# Shaping a nanobody against an HxlR-type protein

Our starting design was a 124-residue nanobody, set against a largely helical surface of an HTH hxlR-type domain-containing protein from Actinomycetes. All three binding loops reached the target. Every structure and outcome here is a model prediction, and experiments might tell a different story.

Target: MRRERAAADAAVMPSRPPAVRCQLFWDAFEVKGWGILESTAAILGCMLPFGIGPHSCPTRVVLDHVMSRWGVLVLLALSEGTLRWGELRREVDGISEKMLASTLRTLEADGIVVRTSYPEVPPRVEYSLSPLGEELMQRMLPLVGWVAEHAEGIVEQQA

Starting nanobody: EVQLVESGGGLVRAGGSLRLSCAASLRTATFGIRIVGWFRQDPGKEREFVAAIGLRRGRQSYPDSVKGRFTISKDNARNAVYLQMNNLKPEDTAVYYCAVGWILSTDPEKFPYWGQGTQVTVSS

Predicted structure:
């Protein structure tokens, strides 16, 4: 019920574009001052101030695409430069043609991957990271490196 | 943290050759490192891209100014990368830096980790 209560120390505006909604939530926190609230989680989750419909949050939508099982692997493969379809298929172990096509379509629509078609016979198609994709991977690769360093230890604790 | 050590610089006559080495003291895979690059810099100027290589696929990249004369190569077992510089010219005189990063690029701002540099001087 209470959107006002879910954002107890912040004013909650009616439905707005998710990015604008997140900014308004931060504005309300600024008015209350950080001495009252010690959490910074509001930035990362669009703070679901309504407690509903997190699936439409732009931050979550993008994270679902780039952190997906196949999305991560496709982006990693493109980090060393442009690849053709067959090269990508070979670099991403276990991916089906259907999943590769779906993954590339999603990342292209997000503006993170660029599909370039050259007018040859037969046409040559290449995939690369966009400038936005390069910015993203500058941040994701250190995370993947950290996971790679700790993965054996983490998995062994579960055994 | 990644620590890089360049070596192989020195004084050489025009037309001569040098081989620079870049060795990492820590495993670069642990930090997600995929790219090794060489840059050079004259005093008071911006760093200039010289060569880059991808550690997984070995794709090489060079600017026109050194293409055909310089060759970058890798030895993943030794965690090292080399820059073979042939037919050196006086304008190749500079401090040469090894750098590592995540994305294949010619932009030095895309490389978060740098070595200390090694001087290369080409006399007429």
């Amino acid at each position: 019920m209470r959107r006002e209560r879910a954002a107890a120390d912040a004013a909650v505006m009616p439905s707005r574009p998710p990015a604008v909604r997140c900014q308004l939530f931060w504005d309300a926190f600024e008015v209350k001052g950080w001495g009252i609230l010690e959490s910074t989680a509001a930035i990362l989750g669009c703070m679901l101030p309504f407690g509903i419909g997190p699936h439409s949050c732009p931050t979550r939508v993008v994270l679902d695409h780039v952190m997906s099982r196949w999305g991560v692997l496709v982006l990693l493969a493109l980090s060393e430069g442009t690849l053709r379809w067959g090269e990508l298929r070979r670099e991403v172990d276990g991916i089906s043609e259907k999943m590769l096509a779906s993954t590339l379509r999603t990342l292209e629509a997000d503006g993170i991957v660029v599909r370039t078609s050259y007018p040859e016979v037969p046409p040559r198609v290449e995939y690369s990271l966009s400038p936005l994709g390069e910015e993203l991977m500058q941040r994701m690769l250190p995370l993947v490196g950290w996971v790679a360093e700790h993965a054996e230890g983490i998995v062994e604790q579960q055994a | 943290e990644v620590q890089l050590v360049e070596s192989g610089g020195g004084l050489v006559r025009a037309g001569g050759s040098l081989r620079l080495s870049c060795a990492a003291s820590l495993r670069t895979a642990t930090f997600g490192i995929r790219i090794v690059g060489w840059f050079r810099q004259d005093p008071g100027k911006e760093r200039e891209f010289v060569a880059a290589i991808g550690l997984r696929r070995g794709r090489q990249s060079y600017p026109d100014s050194v293409k055909g004369r310089f060759t970058i190569s890798k030895d993943n077992a030794r965690n090292a990368v080399y820059l073979q510089m042939n037919n050196l010219k006086p304008e190749d005189t500079a401090v040469y830096y090894c750098a590592v990063g995540w994305i294949l690029s010619t932009d030095p701002e895309k490389f978060p980790y740098w070595g200390q540099g090694t001087q290369v001087t080409v006399s007429s």

Numbering runs sequentially along each chain, with no antibody scheme. The binder's CDR1 touched target Leu76, Glu80, Leu141 and Glu149. CDR2 gathered around target Glu80 and Glu91, while CDR3 lay against Ser79 and the helix spanning Glu134 to Pro142. Each mutant was made from the best design so far, which we'll call the reference, and compared with it. All edits were in the binder.

## 1. Mutant p.Ala29Arg + p.Arg57Val

This variant's engagement with the target likely faded. In CDR2, Arg57 had hydrogen-bonded to target Ala77 and Glu80 and rested against Leu83 and Glu91, a reach valine lacks. Ala29 in CDR1 had only grazed target Gly145. No reliable pose emerged, so either edit could be responsible.

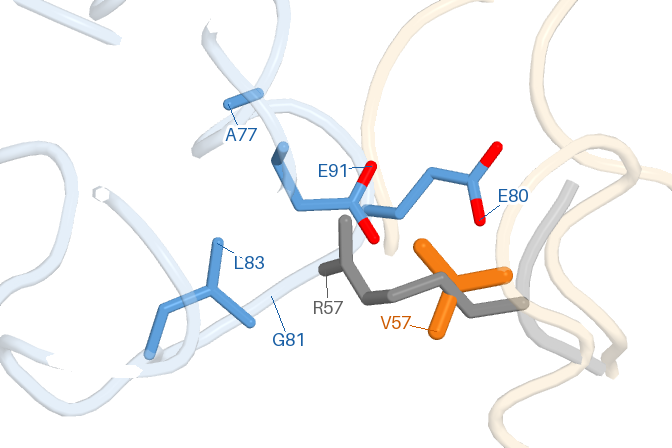
The p.Arg57Val edit near target Ala77, Glu80, Leu83 and Glu91, with the old side chain gray, the new one orange and target residues blue. Each close-up shows one of several predicted models, with close polar atoms joined by dashes; the description keeps to bonds found in a majority of the models.

## 2. Mutant p.Leu55Trp + p.Trp102Phe

At a glance, this pair seemed binding-neutral. Phe102 in CDR3 kept the greasy contact with target Leu141 and Pro142 but let go of Gln138. Position 55 lost its backbone hydrogen bond to target Glu80, while binder Arg59 gained a salt bridge to Glu87, perhaps compensating.

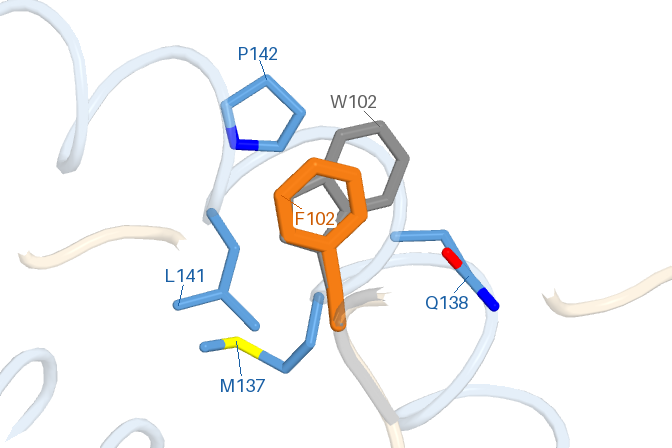
The p.Trp102Phe edit beside target Gln138, Leu141 and Pro142.

## 3. Mutant p.Arg34Leu + p.Gly54Leu

With these edits, the binder was expected to bind less tightly. Arg34 had hydrogen-bonded to the target's Leu76 backbone and leaned on Leu141, and Gly54 had skimmed Glu80. Leucine may have crowded either site, but without a trustworthy pose we can't tell.

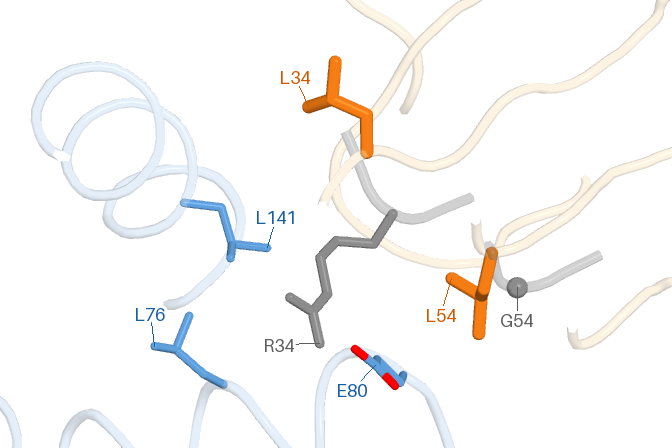
The p.Arg34Leu + p.Gly54Leu edits near target Leu76, Glu80 and Leu141.

## 4. Mutant p.Arg59Ser + p.Trp102Val

This variant's predicted interaction kept the strength of the reference. Ser59 gave up arginine's hydrogen bond to the target's Thr82 backbone, but binder Gly58 found one to Glu80. Val102 held target Gln138 and Leu141 without Pro142, suggesting that a smaller hydrophobic group could serve.

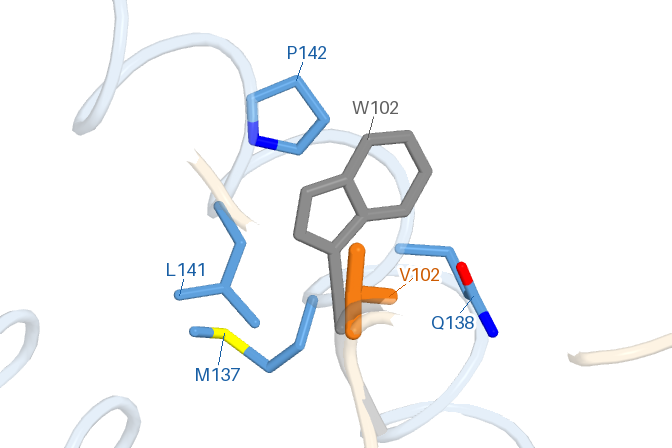
The p.Trp102Val edit beside target Gln138, Leu141 and Pro142.

## 5. Mutant p.Arg34Gly

With this edit made, binding was likely to be better. Glycine surrendered the contacts with target Leu76 and Leu141, merely brushing Glu80. Yet its neighbours gained: binder Ala29 met target Ala148, Thr30 hydrogen-bonded to the Gly145 backbone, and Ile33 reached Leu141. Removing the side chain probably let CDR1 settle against the helix. This became the reference.

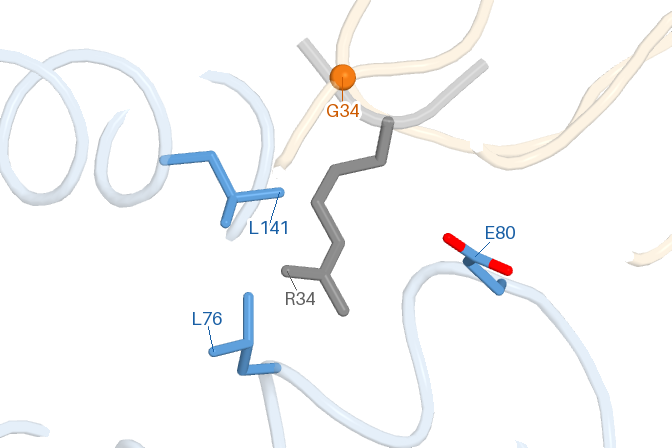
The p.Arg34Gly edit near target Leu76, Glu80 and Leu141.

## 6. Mutant p.Thr30Glu

Engagement with the target likely remained steady. Glu30 made no lasting contact, dropping threonine's hydrogen bond to target Gly145, and binder Ala29 left Ala148. Those contacts were apparently dispensable.

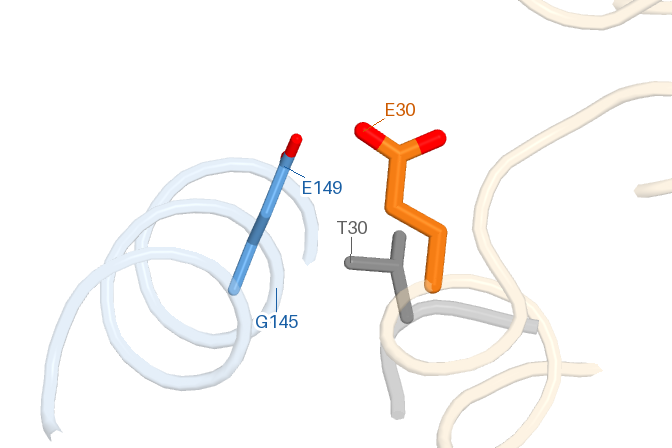
The p.Thr30Glu edit near target Gly145 and Glu149.

## 7. Mutant p.Gly54Arg + p.Arg57Lys + p.Arg59Gln

On a quick look, this trio seemed to hurt predicted binding badly. These CDR2 positions had faced target Glu80, Thr82, Leu83 and Glu91, and afterwards the binder could not be placed reliably. Bulk at 54, or the loss of arginine's broad, flat tip at 57, might explain it, though no edit was isolated.

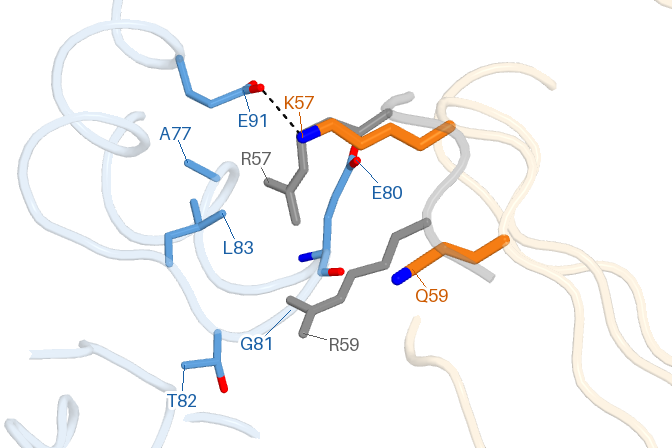
The p.Arg57Lys + p.Arg59Gln edits near target Glu80, Thr82, Leu83 and Glu91.

## 8. Mutant p.Gly58Glu

Here the binder was expected to bind about as tightly. Like glycine, Glu58 only skimmed target Glu80, so its charge probably pointed away. Binder Ile33 slipped off target Leu141 at no evident cost.

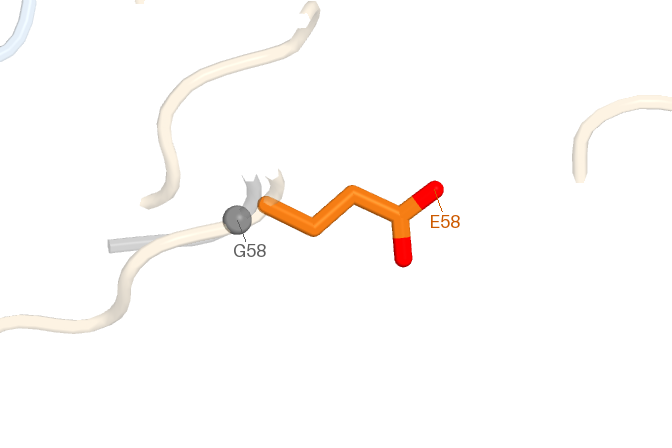
The p.Gly58Glu edit, with no target residue close enough to draw.

## 9. Mutant p.Arg27Asn + p.Ile33Leu + p.Trp102Thr

The modelled interaction lost strength against the reference. Asn27 added a hydrogen bond to target Glu149, but Leu33 kept Val144 without Leu141, and Thr102 traded Pro142 for Gln138. Binder Ile103 and Lys110 both lost target Gln138. Thinner hydrophobic cover plausibly outweighed the new bond.

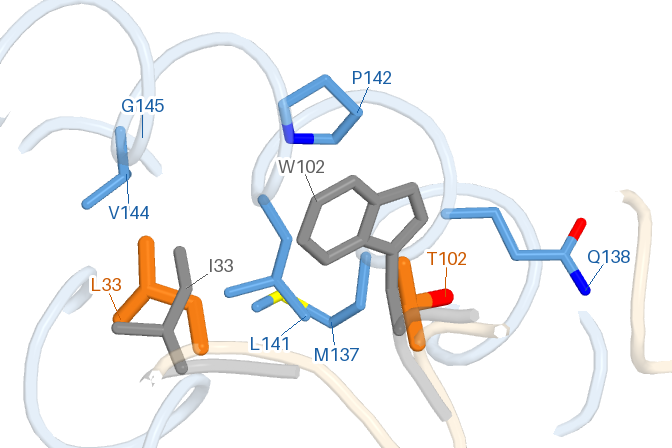
The p.Trp102Thr + p.Ile33Leu edits beside target Gln138, Leu141, Pro142 and Val144.

## 10. Mutant p.Asp107Glu

With this edit in place, binding was likely to be comparable. The CDR3 residue kept its charge, and neither version made lasting contact with the target.

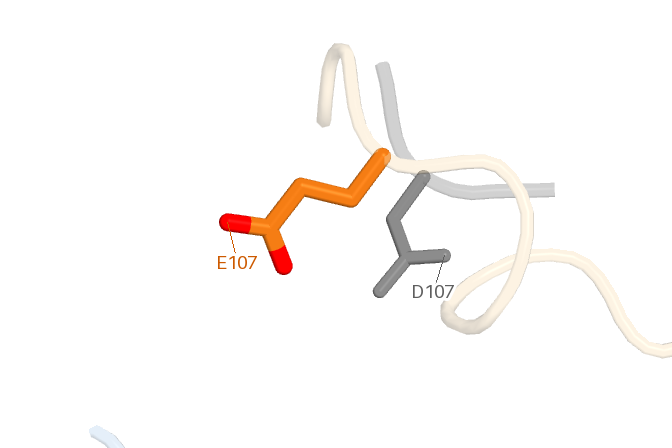
The p.Asp107Glu edit, with no target residue within drawing range.

## 11. Mutant p.Arg56Ser + p.Trp102Arg

This variant's hold on the target likely weakened. Ser56 retained the backbone bond to target Glu80 but lost Leu76. Arg102 touched target Gln138, Leu141 and Pro142, bringing charge to a greasy patch. Binder Arg59 gained a salt bridge to target Glu87, but CDR1 lost contacts with Leu141, Gly145 and Ala148. Either edit may have contributed.

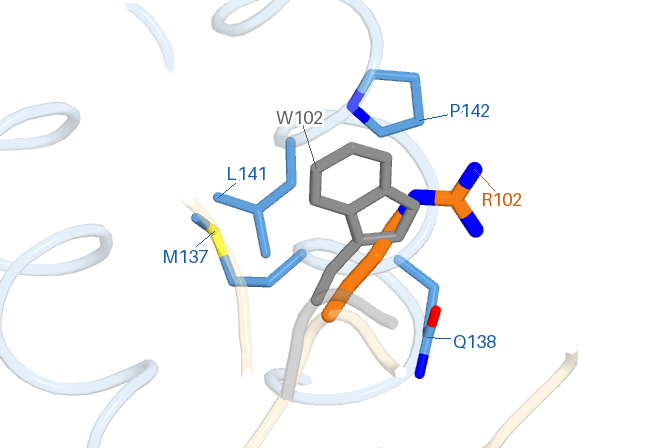
The p.Trp102Arg edit beside target Gln138, Leu141 and Pro142.

## 12. Mutant p.Thr28Ala + p.Arg59Thr + p.Leu104Phe

At first pass, these edits seemed to help binding. Position 59 left target Thr82 for Glu80, which threonine engaged through both backbone and side chain, and binder Gly58 added a backbone bond there. Phe104 preserved leucine's contacts with target Ser79 and Glu80, while position 28 stayed clear. A closer grip on Glu80 is a plausible reason, though the credit can't be divided. All three edits entered the reference.

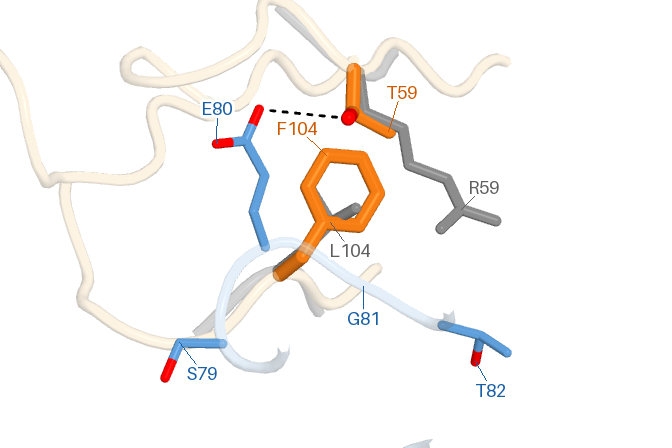
The p.Leu104Phe + p.Arg59Thr edits around target Ser79, Glu80 and Thr82.

## 13. Mutant p.Ile33Leu + p.Gly54Ser + p.Phe104Val

This binder was expected to bind far less tightly. Ser54 gained a hydrogen bond to target Glu80, and Val104 kept its position's contacts. But binder Ile35 lost Glu80, Arg56 lost both Leu76 and its Glu80 backbone bond, and Leu33 again missed Leu141. The new bond may have come at the expense of the surrounding fit.

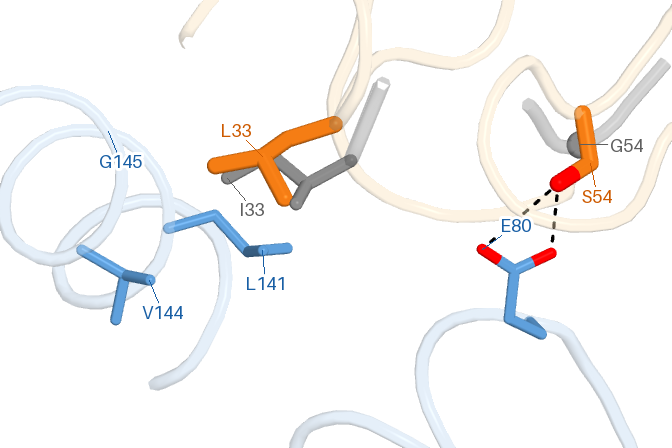
The p.Ile33Leu + p.Gly54Ser edits near target Glu80, Leu141 and Val144.

## 14. Mutant p.Arg57Phe + p.Ile103Val

The computed interaction matched the reference in strength. Phe57 kept the backbone bond to target Glu80 and lay against Leu76, Ala77 and Glu91, so a broad, flat side chain may matter more here than charge. Val103 retained isoleucine's partners, target Ser79, Glu134, Met137 and Gln138. Binder Leu55 gained a bond to Glu80, while Lys110 lost its salt bridge to Glu134.

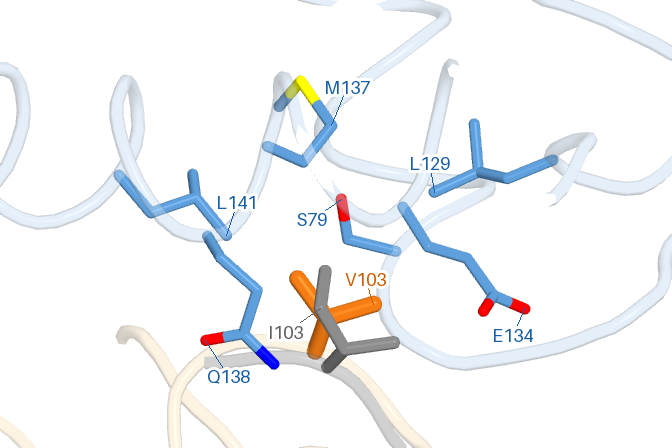
The p.Ile103Val edit among target Ser79, Glu134, Met137 and Gln138.

## 15. Mutant p.Thr30Pro + p.Ile33Arg + p.Ile35Leu

With these edits made, binding was likely to be poorer. Arg33 abandoned target Leu141 and Val144 for Leu76 and a salt bridge to Glu91. Pro30 lost threonine's hydrogen bonds to target Gly145 and Glu149, and Leu35 left Glu80. Binder Phe31 picked up Val144 and Ala148, but the rearranged CDR1 apparently fitted less well overall.

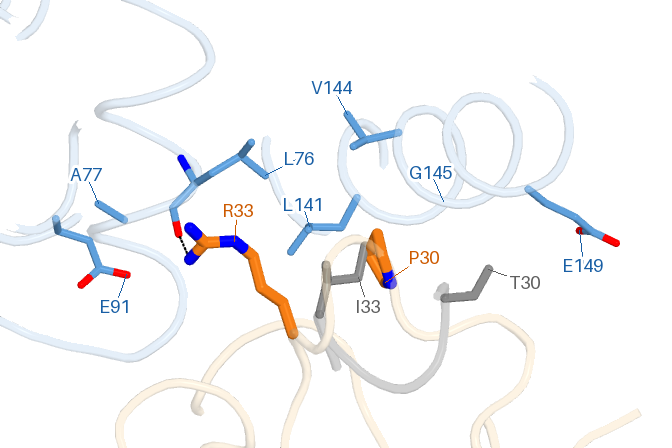
The p.Ile33Arg + p.Thr30Pro edits near target Glu91, Leu141, Val144 and Gly145.

## 16. Mutant p.Ala29Leu + p.Asp107Glu

This variant's engagement likely intensified. Neither new side chain held a lasting contact, and binder Phe31 took over target Ala148 from position 29. Since p.Asp107Glu alone had been neutral in an earlier reference, Leu29 may have helped by reshaping CDR1, but the contacts explain little. Both edits were carried forward.

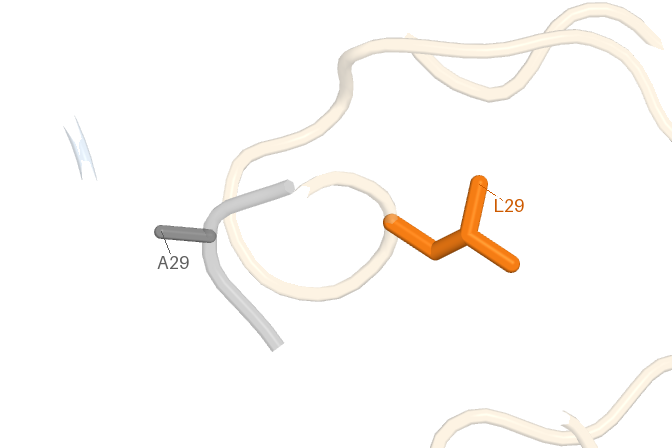
The p.Ala29Leu edit, with the old binder laid onto the new pose and no target residue close enough to draw.

## 17. Mutant p.Thr106Ser

In brief, this edit seemed to leave binding unchanged. Position 106 in CDR3 stayed off the target. Binder Ala28 met target Gly145 and Arg57 added a bond to the Glu80 backbone, without evident benefit.

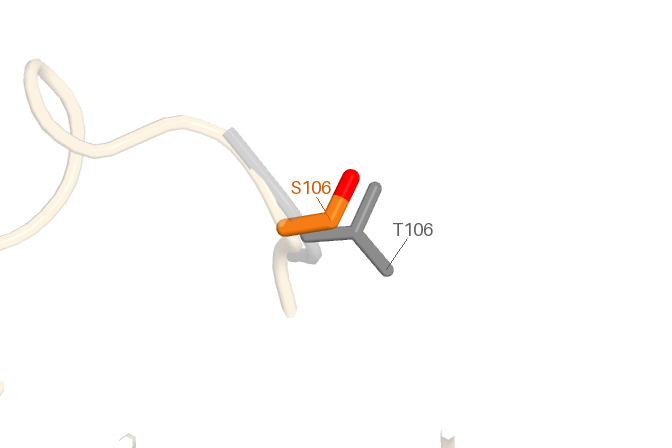
The p.Thr106Ser edit, with no target residue near enough to draw.

## What this target wants

The best design was mutant 16, carrying p.Thr28Ala + p.Ala29Leu + p.Arg34Gly + p.Arg59Thr + p.Leu104Phe + p.Asp107Glu. Its predicted binding was far better than the starting design's, with moderate confidence in the interface.

Final nanobody: EVQLVESGGGLVRAGGSLRLSCAASLRALTFGIGIVGWFRQDPGKEREFVAAIGLRRGTQSYPDSVKGRFTISKDNARNAVYLQMNNLKPEDTAVYYCAVGWIFSTEPEKFPYWGQGTQVTVSS

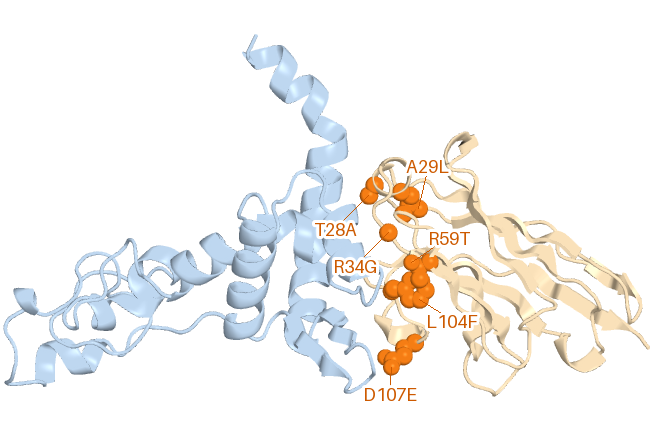
The whole final complex, with the target pale blue, the binder pale orange and side chains that differ from the start as orange spheres.

The predictions favored a close wrap around target Glu80, using the backbone of binder residues 56 to 59, a hydroxyl at 59, and hydrophobic Ile35 and Phe104, whose backbone also paired with Ser79. Long side chains at 56 and 57 reached target Leu76 and Glu91, with arginine or phenylalanine serving at 57.

Along the target's Glu134 to Glu149 helix, they favored hydrophobic cover from binder Phe31, Ile33, Trp102 and Ile103, with smaller nonpolar residues tolerated at 102 and 103. Glycine at 34 was the only gain traced to a single edit.

They argued against replacing binder Gly54 or Ile33, putting polar or charged residues at 102, or using valine or lysine at 57, although all of these were tested alongside other edits. Above all, a new hydrogen bond or salt bridge brought no predicted gain when the surrounding fit was lost.